# Tuning a minibinder against a Pseudoalteromonas solute-binding protein

The starting design was a 69-residue minibinder directed at a family 3 extracellular solute-binding protein from Pseudoalteromonas denitrificans.

Target: MKPWARCKLEFSSGKFNALVDGDLDIPNSLNAKHGPISWVILFWVHEKSSYQKYLGYSQFDNKNIGYVRGYAYPKEFLDYRRYYHKVDVTNDLKGLEMLDKGRFDAFLGDLVNNDQLVKEKNLNVRALAPVVEHSYLTLSFSESLPDQHHKFETALNQMYQDGSIDFFYKKYLGITYKKFIKKYVEK

Starting binder: MTEEESKKKVEEFLKATKEFNPILMTGIMAGALYRIEDDNEKLIVYKDGKKIIEFNMEEIEYALKKMKQ

Folding the sequences together gives this model.
Amino acid sequence: MKPWARCKLEFSSGKFNALVDGDLDIPNSLNAKHGPISWVILFWVHEKSSYQKYLGYSQFDNKNIGYVRGYAYPKEFLDYRRYYHKVDVTNDLKGLEMLDKGRFDAFLGDLVNNDQLVKEKNLNVRALAPVVEHSYLTLSFSESLPDQHHKFETALNQMYQDGSIDFFYKKYLGITYKKFIKKYVEK
Amino acid sequence: MTEEESKKKVEEFLKATKEFNPILMTGIMAGALYRIEDDNEKLIVYKDGKKIIEFNMEEIEYALKKMKQ
Repeated sequence: MKPWARCKLEFSSGKFNALVDGDLDIPNSLNAKHGPISWVILFWVHEKSSYQKYLGYSQFDNKNIGYVRGYAYPKEFLDYRRYYHKVDVTNDLKGLEMLDKGRFDAFLGDLVNNDQLVKEKNLNVRALAPVVEHSYLTLSFSESLPDQHHKFETALNQMYQDGSIDFFYKKYLGITYKKFIKKYVEK
Repeated sequence: MTEEESKKKVEEFLKATKEFNPILMTGIMAGALYRIEDDNEKLIVYKDGKKIIEFNMEEIEYALKKMKQ
């Protein structure tokens, strides 16, 4: 449910050099293989719950599970049928508020933006590591710009090596890239 | 657009942008594009399929400077 069709058309016609928030289905595009930005979906639980780690979808069998309508969830989650109720909500804040009030036993949602919402709204919920799904948000380049794509990959690798990625993660997320991956992405 | 208007555009974006880590994405991509040193590059930031803003290389350099403060 993302209105990317117009942007993809203008990118494919050469009006833009690069596209952020890349959907890898862009025609005539080259994508970076290693993106520094993680798109992370995981389960949220009430702060007082006994859950310590995410162990798989069946961990919540016979429970009430919330999720956001229209998000790109893994097919396995969408097809999973052993929950007592699997109920969509309109946005992340609604899901987190319902989880805080005990309407869900767990809520499958975004990590980074929801951490901000939880703090701003003082909700008694917490993210349950590790992630359910991890993917990269990166730049997409026109196939007509292979030199720019290669230069970008080289520059990004330099940013990993010189600590720039860790710096931005620490400054804006409060955690270095290395620690973020170890805490949430590694099992 | 004047240099002052461009700097204000960057500053307002950095101040206003907090969702889905577009500011983190912008900072990392700006750092990478700056290392390329190609004056013809542009950075276009999208959120939920909507174009939020477009930066030229001078604006990318300024954004990176502000984000590293």

The binder's second helix lay along a hydrophobic surface, with Leu24, Ile28 and Met29 against a patch including the target's Pro36, Phe152, Ile165, Phe168 and Tyr169. Binder Arg35 formed a salt bridge with target Asp162, while the third helix rested near target Phe168 and Tyr172.

Plausible as they may be, all structures and binding effects here were computed, not measured. Every edit was in the binder, and "the parent" means the best design up to that point.

## Variant 1

Glycine 27 to isoleucine and aspartate 38 to isoleucine gave what was likely a poorer binder than the parent. The old residues had only grazed target Phe168 and Gln148, respectively. No reliable pose emerged, so crowding where the glycine had been remained a guess.

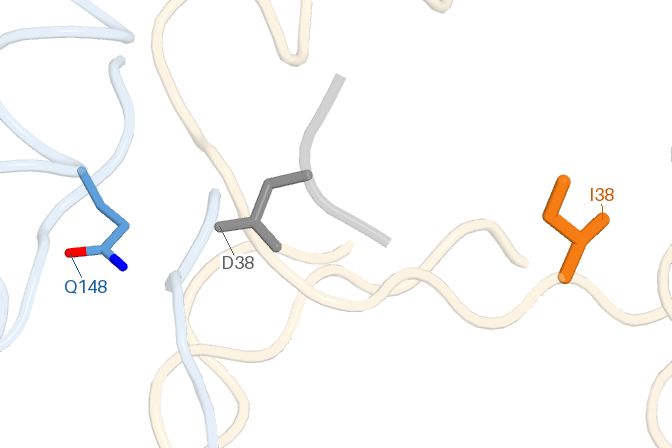
Aspartate 38 to isoleucine near target Gln148, overlaid on the parent's pose, with the old side chain gray, the new one orange and target residues blue. Dashes in these pictures mark polar contacts in a single prediction; the text counts only contacts that most of the models share.

## Variant 2

Isoleucine 23 to leucine, tyrosine 46 to aspartate, glutamate 54 to valine and lysine 66 to tyrosine weakened predicted binding. Binder Ile23 had rested on target Tyr172, and binder Tyr46 on target Cys7. Without a trustworthy pose, no single edit could be blamed.

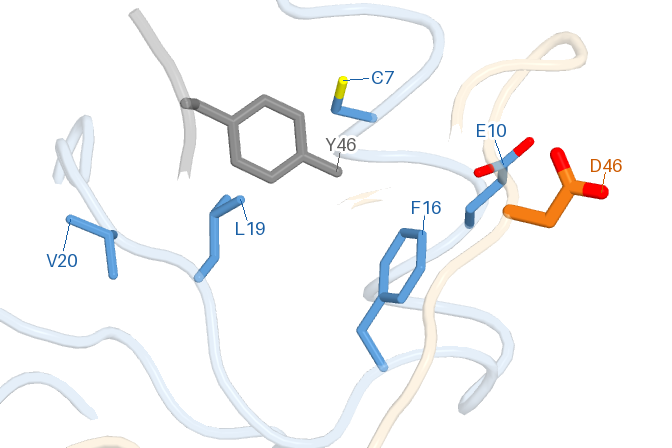
Tyrosine 46 to aspartate on the parent's pose, near target Cys7, Glu10 and Phe16.

## Variant 3

Carrying glutamate 41 to phenylalanine, the modelled complex appeared far more stable than the parent's. The glutamate, on the binder's first strand, had hardly reached the target, whereas the ring packed against target Phe11 and Gln148. Covering Phe11 with a nonpolar group plausibly helped. The binder also shifted, bringing its Leu33 onto target Leu9. This variant became the parent.

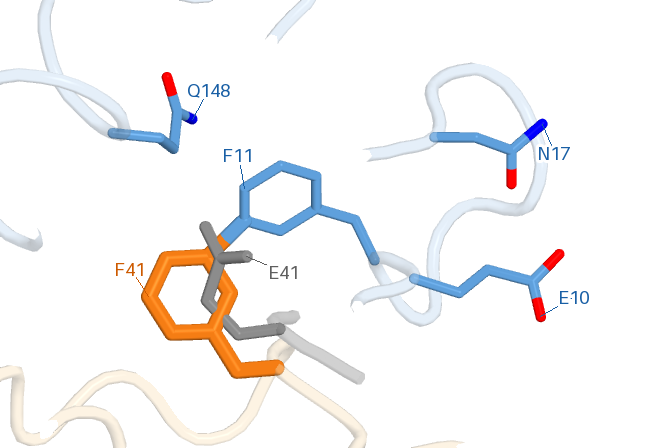
Glutamate 41 to phenylalanine, with target Phe11, Asn17 and Gln148.

## Variant 4

After asparagine 40 to aspartate, phenylalanine 41 to glutamine, tyrosine 46 to phenylalanine and methionine 67 to glutamate, predicted affinity was lower. Binder position 40 lost its hydrogen bonds to target Ser12, Gln41 only brushed target Phe11, and the paired strands slipped register. A new hydrogen bond from binder Glu67 to target Tyr172 apparently did not compensate.

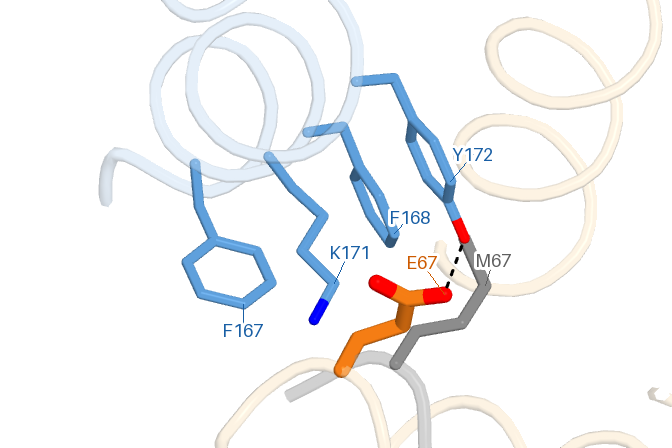
Methionine 67 to glutamate, with target Phe167, Phe168, Lys171 and Tyr172.

## Variant 5

Asparagine 21 to leucine with arginine 35 to valine likely made a much poorer binder. Binder Asn21 had hydrogen-bonded to the backbone of target Ser38, and binder Arg35 had engaged target Asp162 and Ser164. Neither replacement could make those bonds, a possible explanation, though no dependable pose was found.

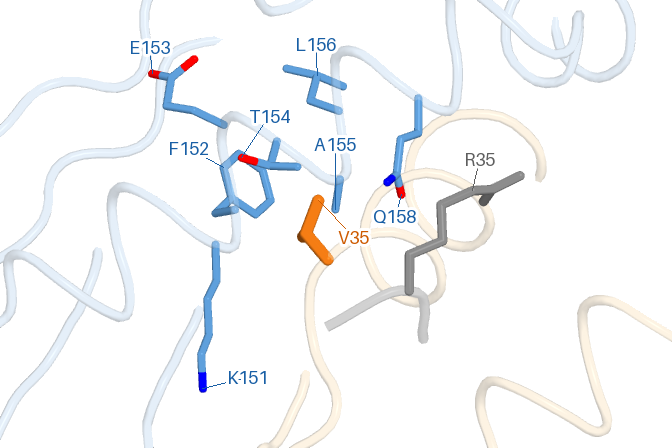
Arginine 35 to valine on the parent's pose, near target Phe152, Ala155 and Gln158.

## Variant 6

Phenylalanine 20 to tyrosine, leucine 24 to phenylalanine, leucine 33 to proline and methionine 67 to tryptophan made predicted binding much weaker. All the old residues had packed on the target, and the variant could not be placed with confidence. Proline may have disrupted the main binding helix, or the larger rings may not have fitted.

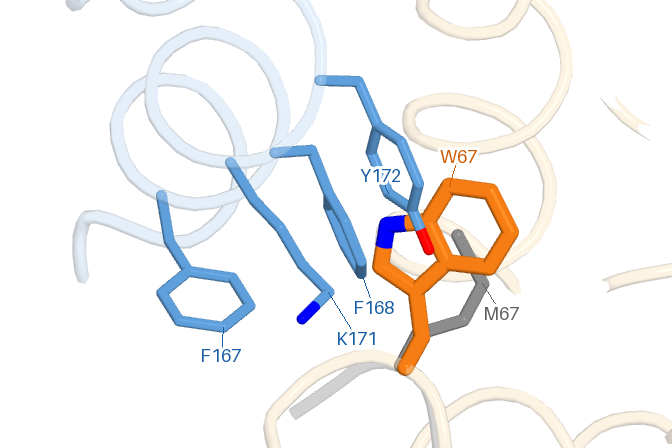
Methionine 67 to tryptophan on the parent's pose, near target Phe168, Lys171 and Tyr172.

## Variant 7

With isoleucine 36 to tryptophan and lysine 68 to valine, the computed complex looked less stable. Binder Trp36 still met target Lys151 and Phe152, and binder Val68 added target Phe168 to its contact with Phe167. However, the pose moved, and contacts with target Ser38 and Leu9 were lost, perhaps to accommodate the bulky indole.

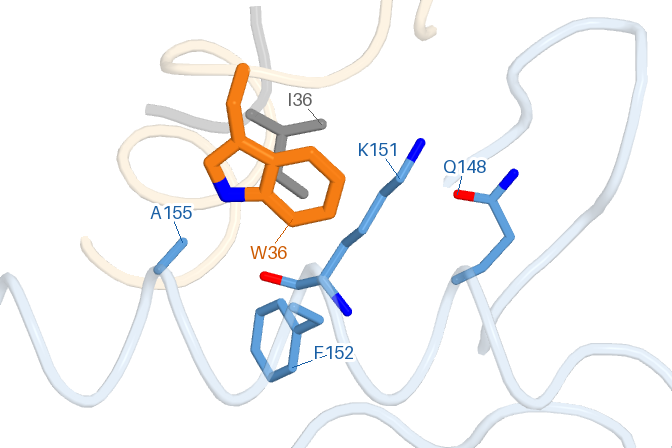
Isoleucine 36 to tryptophan, with target Gln148, Lys151 and Phe152.

## Variant 8

After phenylalanine 20 to isoleucine and asparagine 21 to tyrosine, predicted affinity was much higher. Binder Ile20 kept target Gln116 and Tyr172 and added Val112. Binder Tyr21 traded a hydrogen bond for packing against the target's Ser38, Trp39, Val112 and Leu173. Better nonpolar coverage here may have outweighed the strand pairing lost as the pose shifted. Both edits were carried forward.

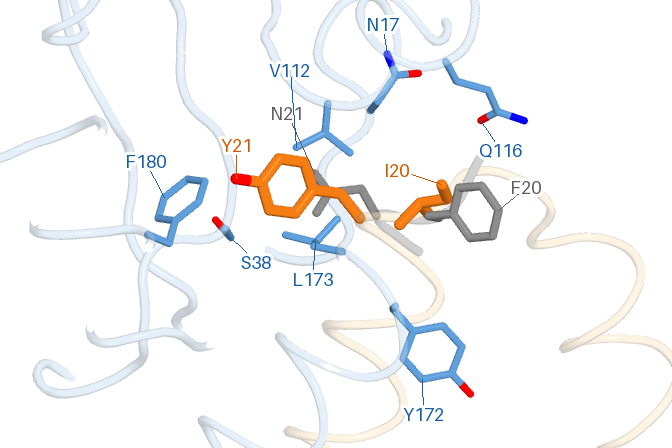
Asparagine 21 to tyrosine and phenylalanine 20 to isoleucine, with target Ser38, Val112, Gln116 and Tyr172.

## Variant 9

Proline 22 to phenylalanine plus methionine 67 to valine gave a probably much poorer binder. Binder Pro22 had no consistent target contact, and binder Met67 had bonded to target Tyr172 through its backbone. With no credible pose, the contacts offered no explanation.

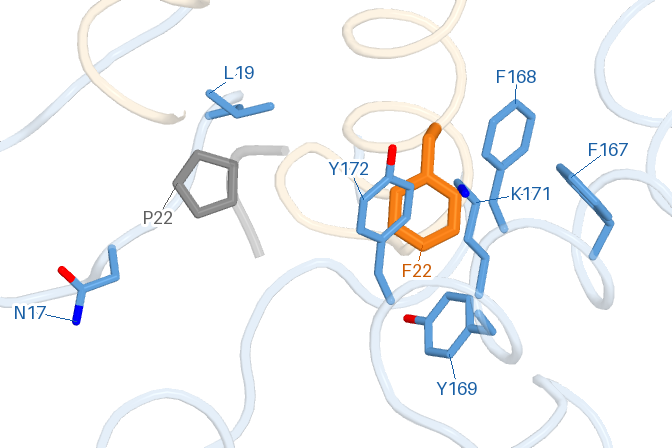
Proline 22 to phenylalanine on the parent's pose, with target Asn17, Leu19 and Tyr172.

## Variant 10

Leucine 33 to isoleucine left predicted binding about the same. The side chain swapped target Phe152 for Phe11 as the binder shifted, suggesting that either aliphatic shape could find an aromatic partner here. The parent was kept.

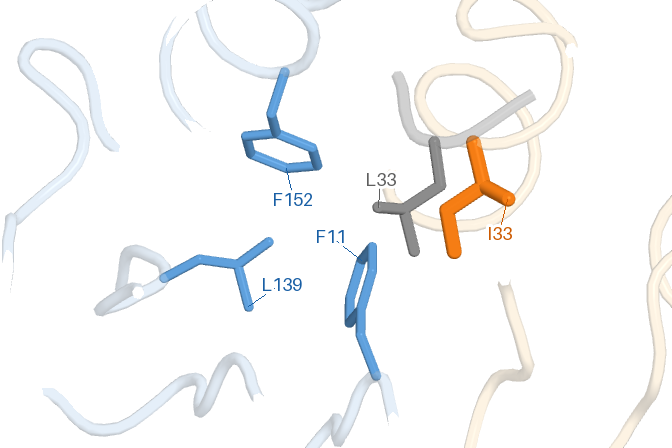
Leucine 33 to isoleucine, with target Phe11, Leu139 and Phe152.

## Variant 11

Carrying leucine 24 to glutamine, threonine 26 to tyrosine, asparagine 40 to valine and isoleucine 44 to tyrosine, the modelled complex appeared far less stable. Binder Gln24 lost target Phe168 and put a polar amide against the target's Tyr169, Tyr172 and Leu173. That seemed the likeliest cost, since the other edited positions made little or no contact.

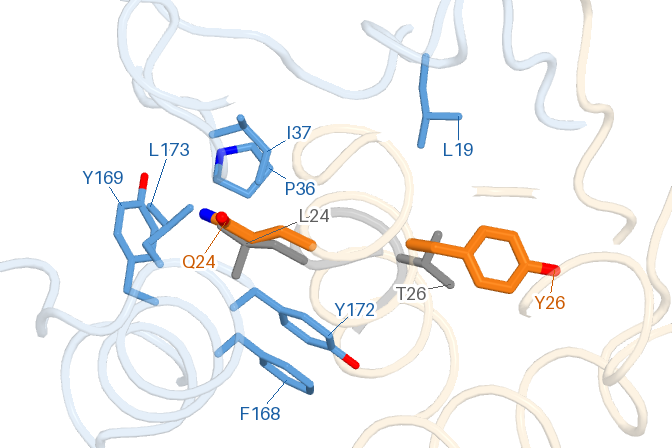
Leucine 24 to glutamine and threonine 26 to tyrosine, with target Phe168, Tyr169 and Leu173.

## Variant 12

Following alanine 32 to valine, isoleucine 36 to alanine, valine 45 to alanine and methionine 67 to valine, expected affinity fell sharply. Binder Val32 reached more of the target, adding Ala155 and Met159, but binder Ala36 gave up target Phe152. The pose moved, taking binder Ile20 and Leu24 off target Tyr172. Extra bulk at 32 or the gap at 36 may have unseated the helix.

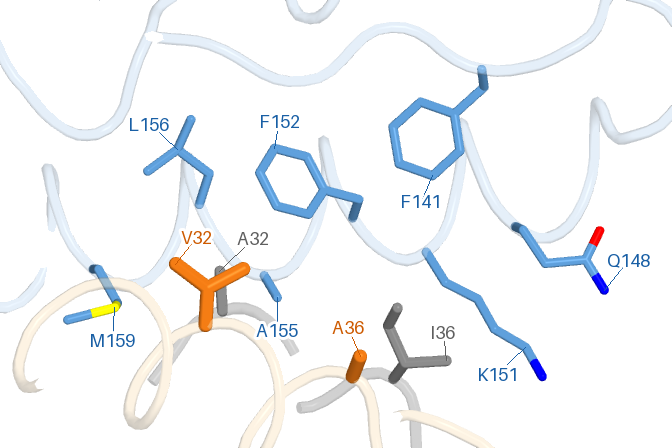
Alanine 32 to valine and isoleucine 36 to alanine, with target Lys151, Phe152 and Ala155.

## Variant 13

Isoleucine 44 to valine with leucine 64 to lysine was likely a far poorer binder than the parent. In a shifted pose, binder Val44 gained a backbone hydrogen bond to target Glu10, while binder Lys64 lost the leucine's packing on target Phe168. Replacing a hydrophobic neighbor of that ring with a charge was the more plausible culprit.

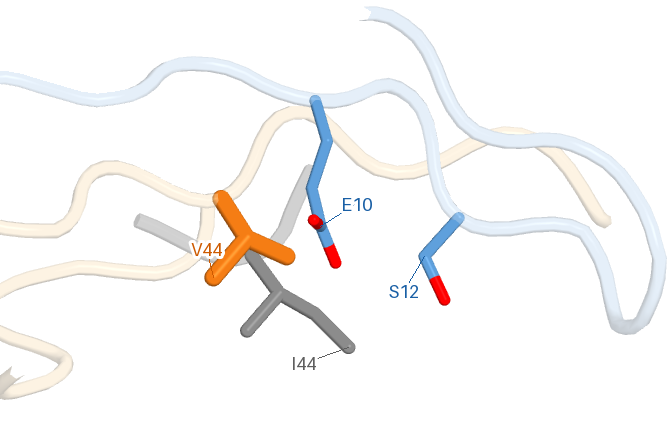
Isoleucine 44 to valine near target Glu10 and Ser12, with the parent laid onto the new pose.

## Variant 14

Tyrosine 21 to asparagine, phenylalanine 41 to valine, alanine 63 to leucine and methionine 67 to leucine strengthened predicted binding. Binder Asn21 regained its hydrogen bond to the target's Ser38 backbone, and binder Val41 packed on target Phe11, which the phenylalanine had by then left. Binder Leu63 made no lasting contact, and Leu67 kept the backbone bond to target Tyr172.

The binder shifted, adding backbone hydrogen bonds to target Gln116. No edit could be credited alone, but tyrosine at 21 was evidently dispensable. This became the parent.

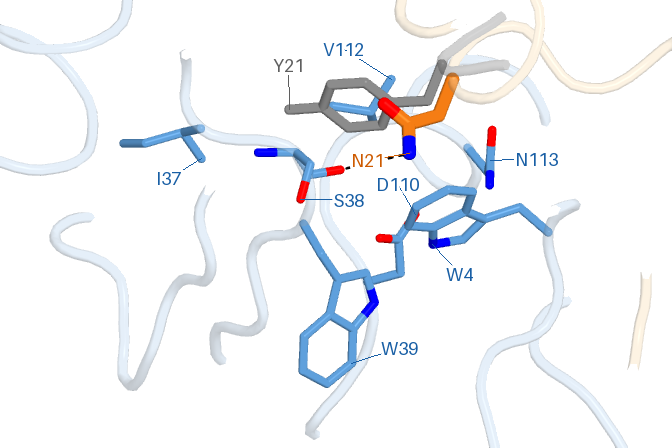
Tyrosine 21 to asparagine, with target Ser38, Trp39, Val112 and Asn113.

## Variant 15

With glycine 27 to leucine and isoleucine 36 to phenylalanine, the predicted complex seemed less stable. Binder Leu27 reached target Phe168 and Tyr172, and binder Phe36 added target Phe11. Meanwhile, binder Ile28 lost target Phe168 and binder Leu33 lost target Phe152, so the larger side chains may simply have displaced their neighbors.

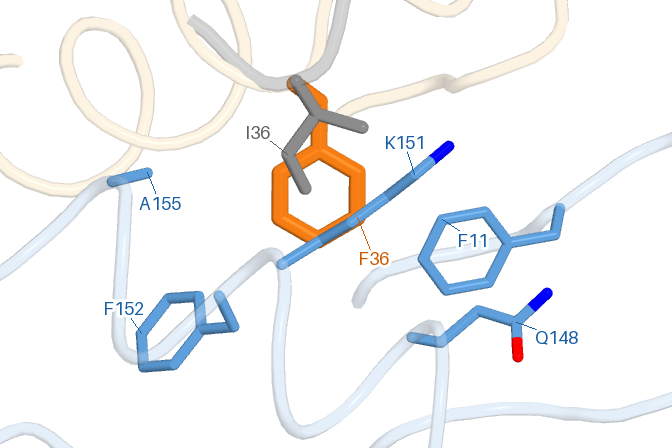
Isoleucine 36 to phenylalanine, with target Phe11, Lys151 and Phe152.

## Variant 16

After isoleucine 28 to leucine and isoleucine 36 to glutamate, computed affinity was far lower. Binder Leu28 no longer reached target Tyr169. Binder Glu36 stayed against target Lys151 and Phe152 but formed no salt bridge, leaving a charge beside an aromatic ring. Either edit could have been costly.

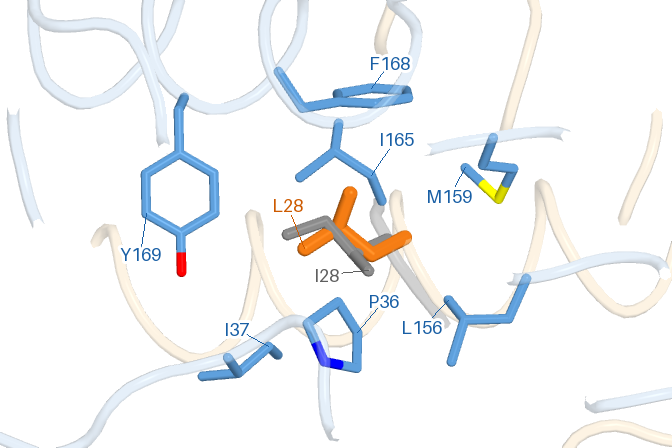
Isoleucine 28 to leucine, with target Pro36, Ile165, Phe168 and Tyr169.

## Variant 17

Isoleucine 28 to tryptophan, on its own, likely produced a much poorer binder. The indole left target Phe168 and Tyr169 for Leu137, Phe152 and Leu156, and binder Met29 lost target Leu137. The site appeared to reward a particular shape more than hydrophobic bulk.

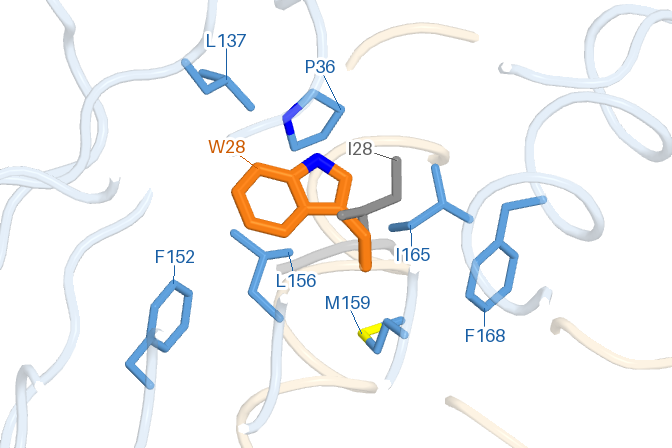
Isoleucine 28 to tryptophan, with target Pro36, Leu137, Phe152 and Phe168.

## Variant 18

Isoleucine 44 to valine and lysine 68 to valine made no real difference to predicted binding, and the parent stayed. Binder Val44 still packed on target Glu10, and binder Val68 on target Phe167 and Phe168. This tolerance pointed toward Trp36 and Lys64 as the liabilities in variants 7 and 13, although those had different parents.

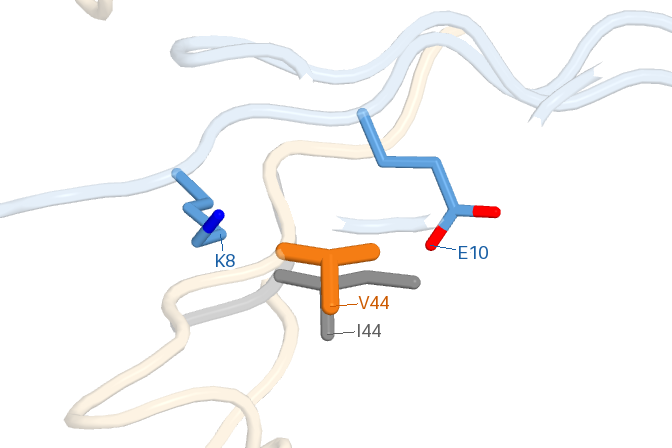
Isoleucine 44 to valine, with target Lys8 and Glu10.

## The best design

Variant 14 was the best overall, with a confidently modelled interface and far stronger predicted binding than the start. It differed from the starting binder by Ile20, Val41, Leu63 and Leu67, with position 21 back at asparagine.

Final binder: MTEEESKKKVEEFLKATKEINPILMTGIMAGALYRIEDDNVKLIVYKDGKKIIEFNMEEIEYLLKKLKQ

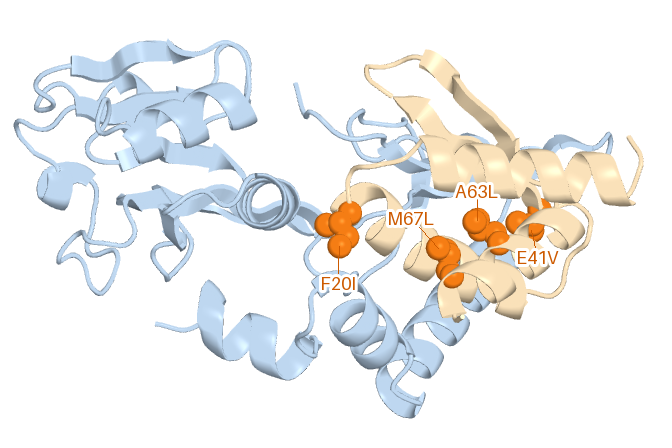
The final complex, with the target pale blue, the binder pale orange and side chains that differ from the start as orange spheres.

## What the target wants

The predictions favored a helix presenting modest hydrophobic side chains: binder Leu24 and Ile28 against target Phe168 and Tyr169, and binder Met29, Ala32, Leu33 and Ile36 around target Phe152. Isoleucine suited binder position 20, beside target Val112 and Tyr172, and phenylalanine or valine suited position 41, near target Phe11. Polar anchors in the best design included binder Asn21 to the backbone of target Ser38, and binder Arg35 to target Asp162 and Ser164.

Conservative swaps at binder positions 33 and 44, and valine at 68, were tolerated. The clearest thing to avoid was tryptophan at 28. Variants with combined edits also argued, less firmly, against enlarging Gly27, replacing Ile36 or Arg35, and putting polar or charged side chains at 24, 41 or 64. In these models, a close fit mattered more than added bulk.